Tuning a helical minibinder against CutA

The target is the divalent-cation tolerance protein CutA from Halobacteria.

Target sequence: MSPIAVSIGVPDEDDARELSRTLVEERIAAGTRTTSGLSHYRWAGSVHERTYWTVTAFTTSDQLDLLYELVDGMHDDDLPGITYTEIDASEAYLDWIDDGTGRDGD

Starting binder, 78 residues: GFDLARSLRDPDFRHRFLVAVRELERLAEKFPSEEAFRELARIYRDLVRTGDPKLIFGEIKEFRREFRAKEREARRRR

The site on CutA is strongly acidic. One helix presents Asp15, Glu18, Glu25 and Glu26. Another carries Asp65, Glu69 and Asp72 alongside Gly73 and the nonpolar Leu66, Leu70 and Met74, then leads into a loop containing Asp76, Asp77 and Asp78. The binder meets this surface with its second helix (including positions 11 to 30) and its fourth (including positions 53 to 76).

All structures and binding effects here are computed predictions, not experimental results. Each variant is made from the best design so far, the incumbent, and compared with it. Mutations always refer to the binder and are carried forward only when a variant becomes the incumbent.

1. H15R, R16F and E23L alter the second helix. Binder His15 hydrogen-bonds to the backbone of target Glu26, Arg16 rests on target Leu66, and Glu23 lies near the like-charged target Glu18. Predicted binding is essentially unchanged, so the starting design stays. Arg15 adds hydrogen bonds to CutA's Gln63 and Arg27 backbone, and Leu23 meets its Leu70, but Phe16 finds no lasting partner. Gains and losses may cancel.

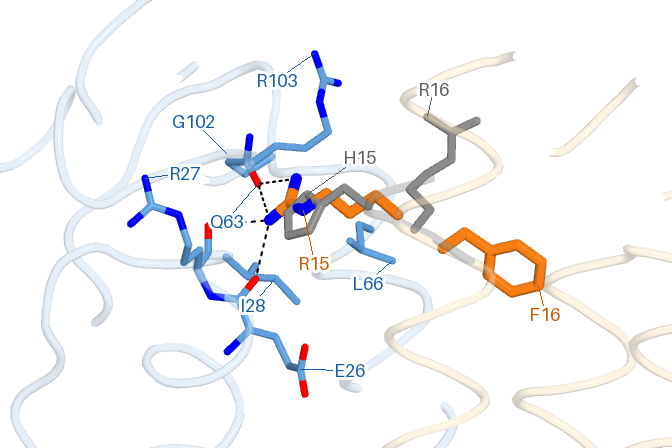
H15R and R16F near target Glu26, Arg27, Gln63 and Leu66, with old side chains gray, new ones orange and target residues blue. Throughout, dashed lines are the polar contacts of just the one model drawn; the text follows the consensus of the predictions, so the two can differ.

2. H15R is combined with R45L, in the third helix, and R76A. Of the old residues only His15 engages CutA, at Glu26, Gly102 and Arg103. The variant ranks higher and becomes the incumbent. Arg15 again adds bonds to target Gln63 and the Arg27 backbone, while Leu45 and Ala76 stay off the interface. Arginine's reach and hydrogen-bond donors plausibly help, although its effect is not isolated.

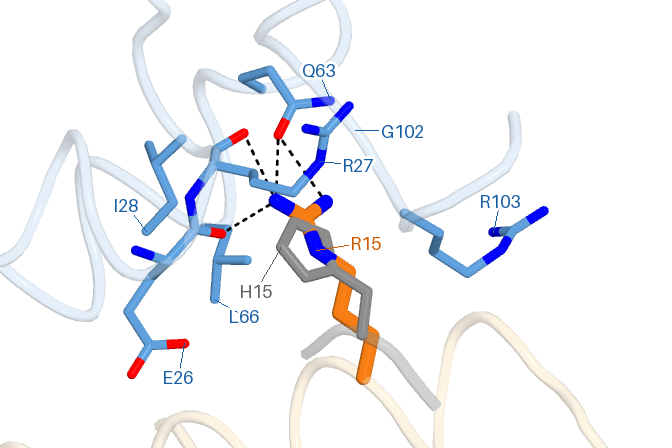
H15R beside target Glu26, Arg27, Gln63 and Arg103.

3. K61R, R64E and R68F change the fourth helix. Binder Lys61 bonds to the target backbone at Asp72, His75 and Asp77. Arg64 forms salt bridges with target Asp15 and Glu18, and Arg68 with Asp15. The predicted effect is strongly negative, and no reliable binding arrangement emerges. Removing one positive charge and reversing another probably suits this acidic patch poorly.

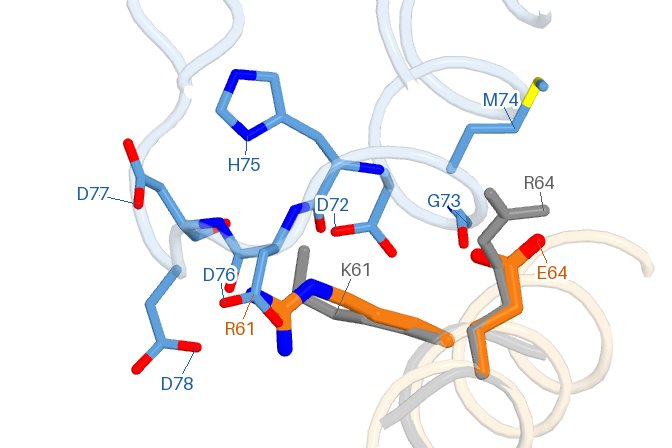
K61R and R64E overlaid on the incumbent's pose, by target Asp72 through Asp78.

4. E23L, K30N and K54R replace residues touching target Met74, Glu18 and Glu69, respectively. This variant ranks lower. Leu23 adds contact with target Leu70 and Arg54 pairs with target Glu69, but Asn30 hardly reaches Glu18. Losing that salt bridge may outweigh the gains, and binder Arg26 also trades target Glu26 for Glu25 and Thr22.

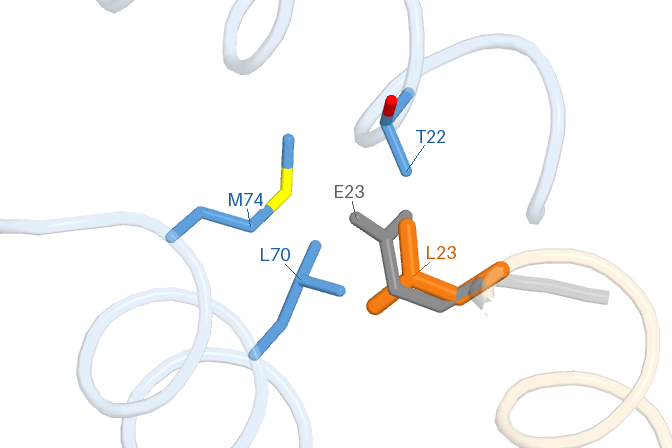
E23L with target Thr22, Leu70 and Met74.

5. R15N, R16P and R68M replace the arginine bonded around target Glu26 and those paired with target Glu69 and Asp15. Predicted binding is greatly reduced, and the binder cannot be placed with confidence. Lost positive charge is a likely cause, and proline, which lacks a backbone amide hydrogen, may also disturb the helix.

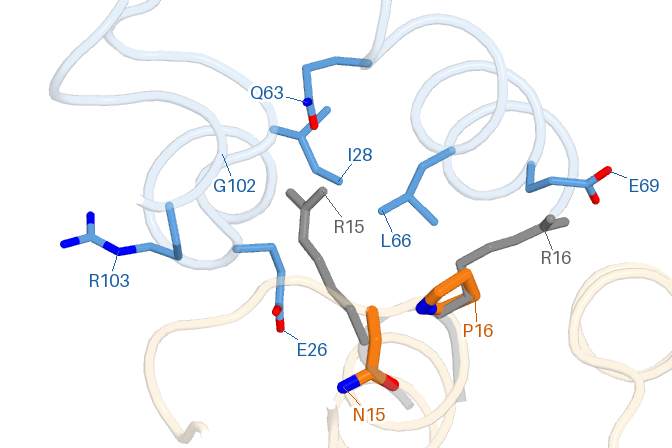
R15N and R16P near target Glu26, Gln63 and Glu69.

6. V19A, E23F, K54E and F57I span both contact helices. Val19 lies against CutA's Glu26 and Leu66, Glu23 against its Met74, Lys54 against its Glu69, and Phe57 across its Glu69, Leu70 and Gly73. The variant is inferior by the score. Phe23 covers target Leu70, Gly73 and Met74, but Ala19 and Glu54 only graze the surface, and Ile57 moves to target Asp72. Smaller side chains at 19 and 57 probably loosen the fit, while Glu54 faces a like charge.

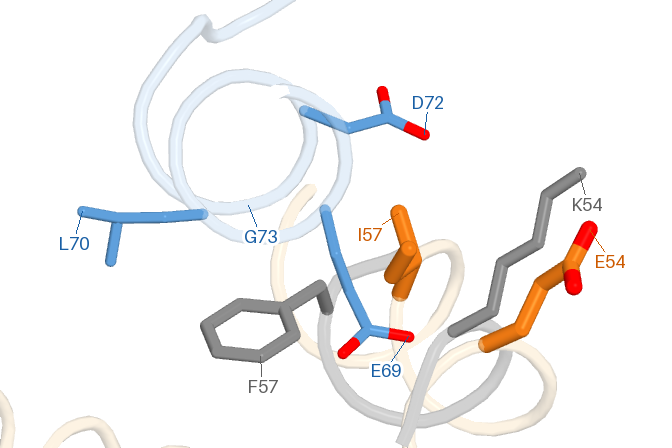
F57I and K54E beside target Glu69, Leu70, Asp72 and Gly73.

7. V19I, K30E and R65Q alter the valine on target Leu66, the lysine paired with target Glu18, and the arginine paired with target Asp76 and Asp78. The result ranks far lower. Ile19 keeps valine's partners, but Glu30 puts negative charge beside target Glu18, and Gln65 retains only a bond to the Asp76 backbone. Binder Arg64 also loses its bridge to Glu18, so electrostatics seems the likeliest cause.

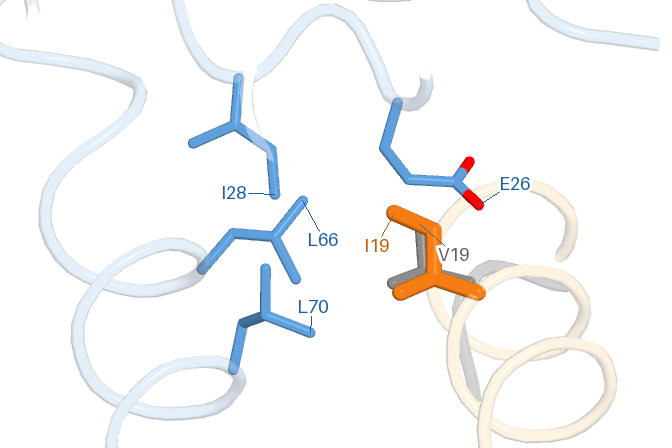
V19I among target Glu26, Ile28, Leu66 and Leu70.

8. R15S, K61R and R65Y replace residues that all hydrogen-bond to CutA's backbone, the first at Glu26 and Arg27 and the others between Asp72 and Asp77. The predicted effect is negative. Ser15 and Tyr65 make only glancing contact, while Arg61 exchanges lysine's backbone bonds for a salt bridge to target Asp72. That bridge apparently cannot repay the combined losses.

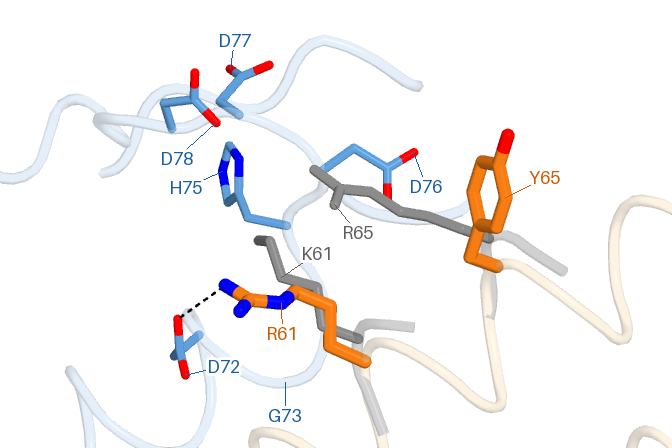
K61R and R65Y near target Asp72, His75, Asp76 and Asp78.

9. R22M, K61E, R65K and R68W come next. Binder Arg22 pairs with target Glu26, Lys61 and Arg65 hold the acidic loop, and Arg68 pairs with target Asp15. By the score the variant is far inferior, and its placement is uncertain. Removing positive charges while pointing glutamate at backbone carbonyls probably turns attraction into repulsion.

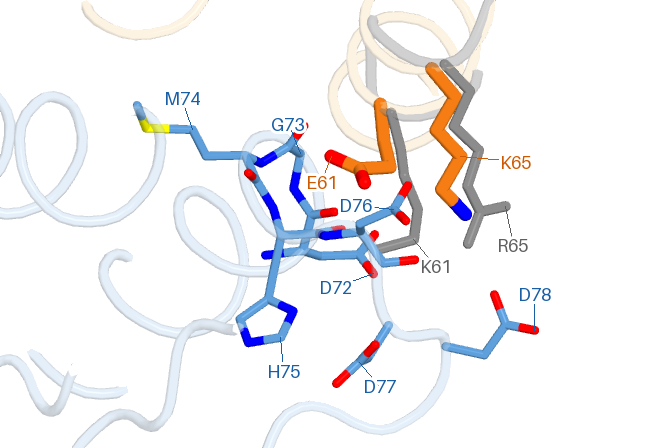
K61E and R65K overlaid on the incumbent's pose, by target Asp72 through Asp78.

10. V19H, K30L and F57W change residues whose target partners include Leu66, Glu18 and Leu70, respectively. Predicted binding is sharply reduced, leaving no dependable complex to inspect. Polar histidine and bulky tryptophan may fit the nonpolar patch badly, and leucine cannot replace lysine's salt bridge.

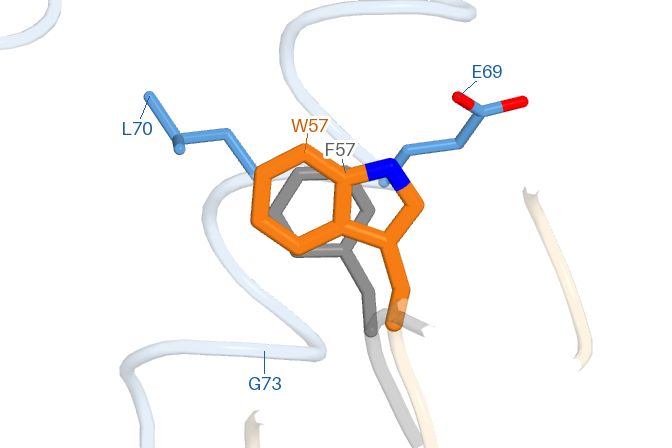
F57W with target Glu69, Leu70 and Gly73.

11. R16F, E23L and R68K replace an arginine paired with target Glu69, a glutamate against target Met74, and an arginine paired with target Asp15. Predicted binding is improved, making this the incumbent. Leu23 rests on target Leu70, Lys68 bridges target Asp15 and Asp76, and Phe16 has no stable contact. Shedding an acid while keeping position 68 positive plausibly helps. R16F and E23L also appear in the neutral first variant, so their value may depend on the accompanying mutations.

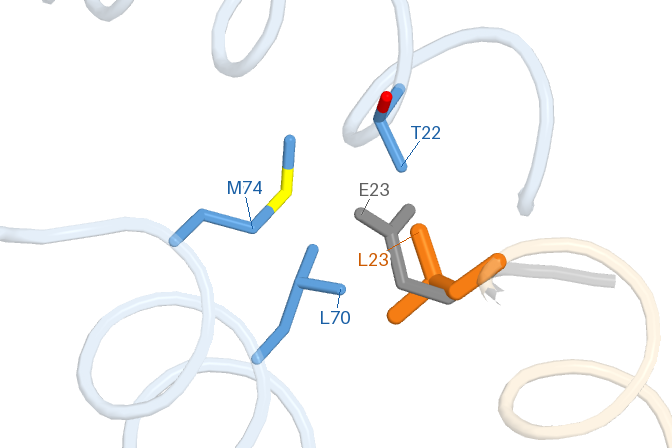
E23L beside target Thr22, Leu70 and Met74.

12. R15F, R22M, R65H and K68F affect both ends of the interface. Binder Arg15 and Arg22 engage target Glu26, while Arg65 and Lys68 engage target Asp76 and nearby acids. The variant ranks much lower, with no trustworthy docking geometry. Losing so much positive charge probably removes much of the attraction to CutA.

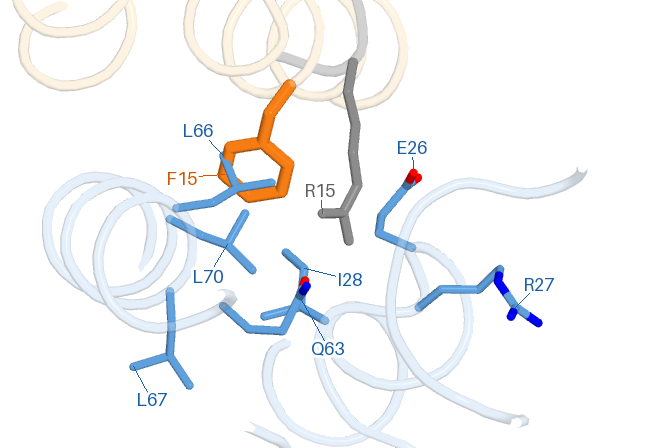
R15F overlaid on the incumbent's pose, near target Glu26, Gln63 and Leu66.

13. P53M, R65K, E66K and R78Q lie in the fourth helix and the tail. Binder Pro53 touches target Glu69, Arg65 holds target Asp76 and Asp78, and Glu66 and Arg78 have no regular partners. The variant is superior by the score and becomes the incumbent. Met53 only brushes Glu69, and Lys65 touches Asp76 without arginine's polar bonds, so these contacts do not explain the gain. Elsewhere, binder Phe16 settles onto target Asp65, Leu66 and Glu69. That packing, or the charge reversal at binder position 66, may contribute.

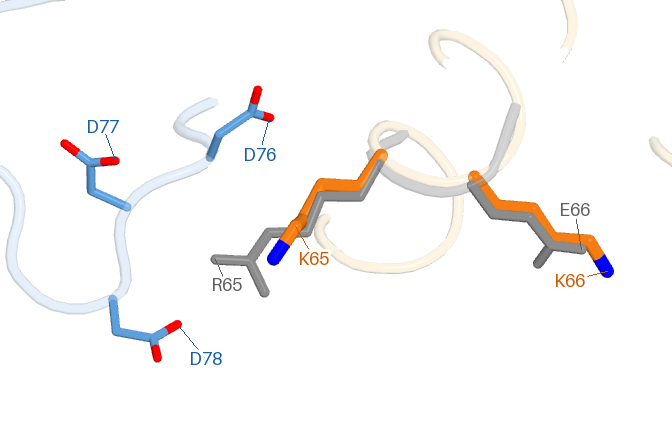
R65K and E66K near target Asp76, Asp77 and Asp78.

14. R14Y, R15P, F16W and V19I cluster in the second helix. Binder Arg14 has no steady partner, Arg15 bonds to target Glu26, Arg27 and Gln63, and Phe16 and Val19 share target Leu66. The predicted effect is large and negative. The binder shifts, and although Tyr14, Trp16 and Ile19 all find packing, Pro15 keeps only target Leu66, and binder Arg26 and Lys30 lose their salt bridges. Proline's inability to donate hydrogen bonds is a plausible contributor.

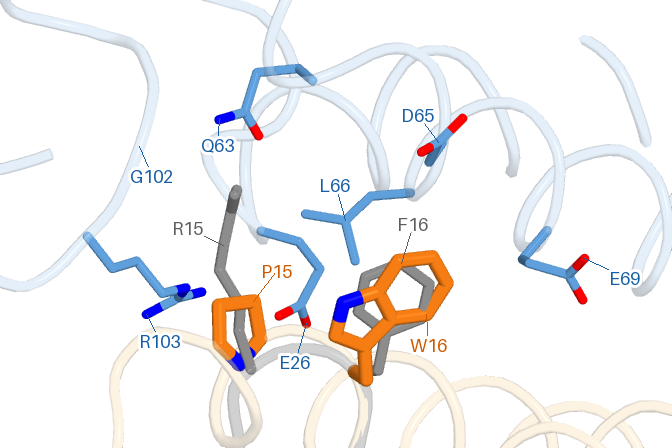
R15P and F16W with target Glu26, Gln63, Leu66 and Glu69.

15. R15Y, F16I, V19M and R22H replace the residues around target Leu66 and the arginine paired with target Glu26. This combination is far inferior by the score. Tyr15 preserves the backbone bonds but loses target Gln63, Ile16 touches only Leu66, and Met19 adds target Ile28. His22 hydrogen-bonds to target Glu26 without a salt bridge. Neutral donors may be poor substitutes for charged ones here, and binder Phe57 and Ile60 lose packing too.

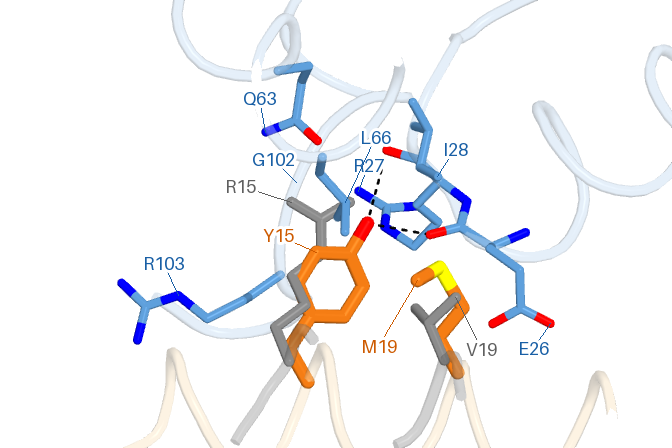
R15Y and V19M among target Glu26, Arg27, Ile28 and Leu66.

16. V19I, R22Q, I60S and K61H involve both helices. Binder Val19 and Arg22 touch target Glu26, Ile60 covers target Gly73, and Lys61 bonds to the nearby target backbone. Predicted binding is heavily reduced, and the model settles on no convincing placement. Glutamine and histidine probably lack the necessary charge and reach, while serine offers little packing surface.

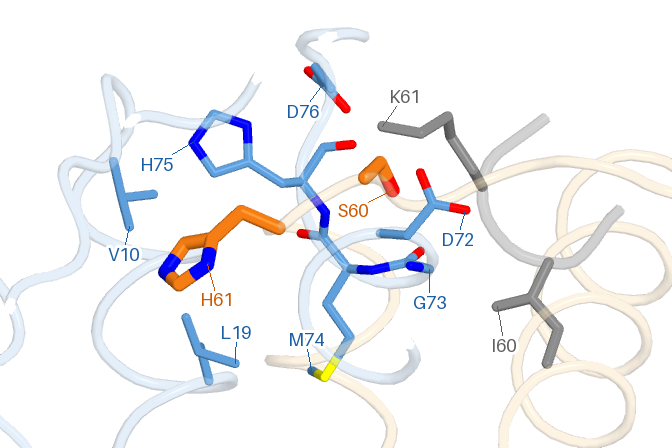
K61H and I60S overlaid on the incumbent's pose, by target Asp72, Gly73 and His75.

17. R22L, K54R and R64Q change salt-bridging residues: Arg22 pairs with target Glu26, Lys54 with target Glu69, and Arg64 with target Asp15 and Glu18. The variant ranks far lower. Leu22 lies against target Thr22 and Glu26, Arg54 has no persistent contact, and Gln64 meets target Gly73 and the His75 backbone. The lost bridges, together with those from binder Arg26 to target Glu25 and Glu26, likely account for the drop.

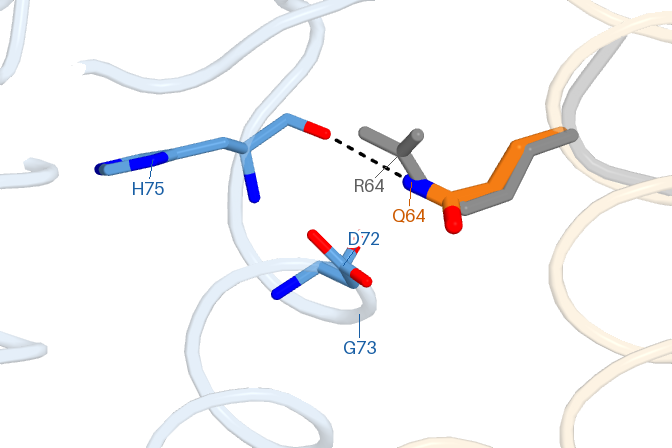
R64Q near target Asp72, Gly73 and His75, with the incumbent overlaid on the variant's pose.

The best design is variant 13, which carries H15R, R16F, E23L, R45L, P53M, R65K, E66K, R68K, R76A and R78Q. It ranks far higher than the start, and its interface is confidently predicted.

Final sequence: GFDLARSLRDPDFRRFFLVAVRLLERLAEKFPSEEAFRELARIYLDLVRTGDMKLIFGEIKEFRKKFKAKEREARARQ

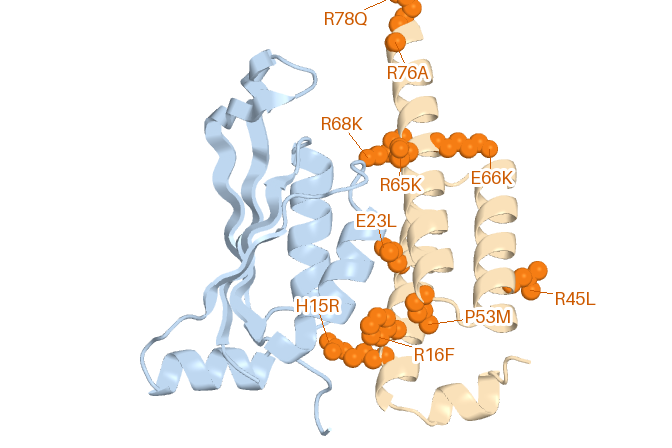
The final complex, with the target pale blue, the binder pale orange and side chains that differ from the start as orange spheres.

The predictions favor a positively charged binder face surrounding a modest nonpolar center, although mutations always come in groups, so each position's preference is an inference. On the second helix, they favor Arg15 for hydrogen bonds to CutA's Gln63 and its Glu26 and Arg27 backbone, with Arg22, Arg26 and Lys30 facing the target's glutamates. On the fourth, they favor Lys61 against the backbone leading into the acidic loop, Arg64 between target Asp15 and Glu18, and positive charge at 54, 65 and 68, where lysine serves.

In the center, the favored binder residues are Phe16, Val19, Leu23, Phe57 and Ile60, covering target Leu66, Leu70, Gly73 and Met74. The predictions disfavor acids at binder positions 30, 54, 61 and 64, proline at 15 or 16, and combinations that give up salt bridges for extra hydrophobic bulk.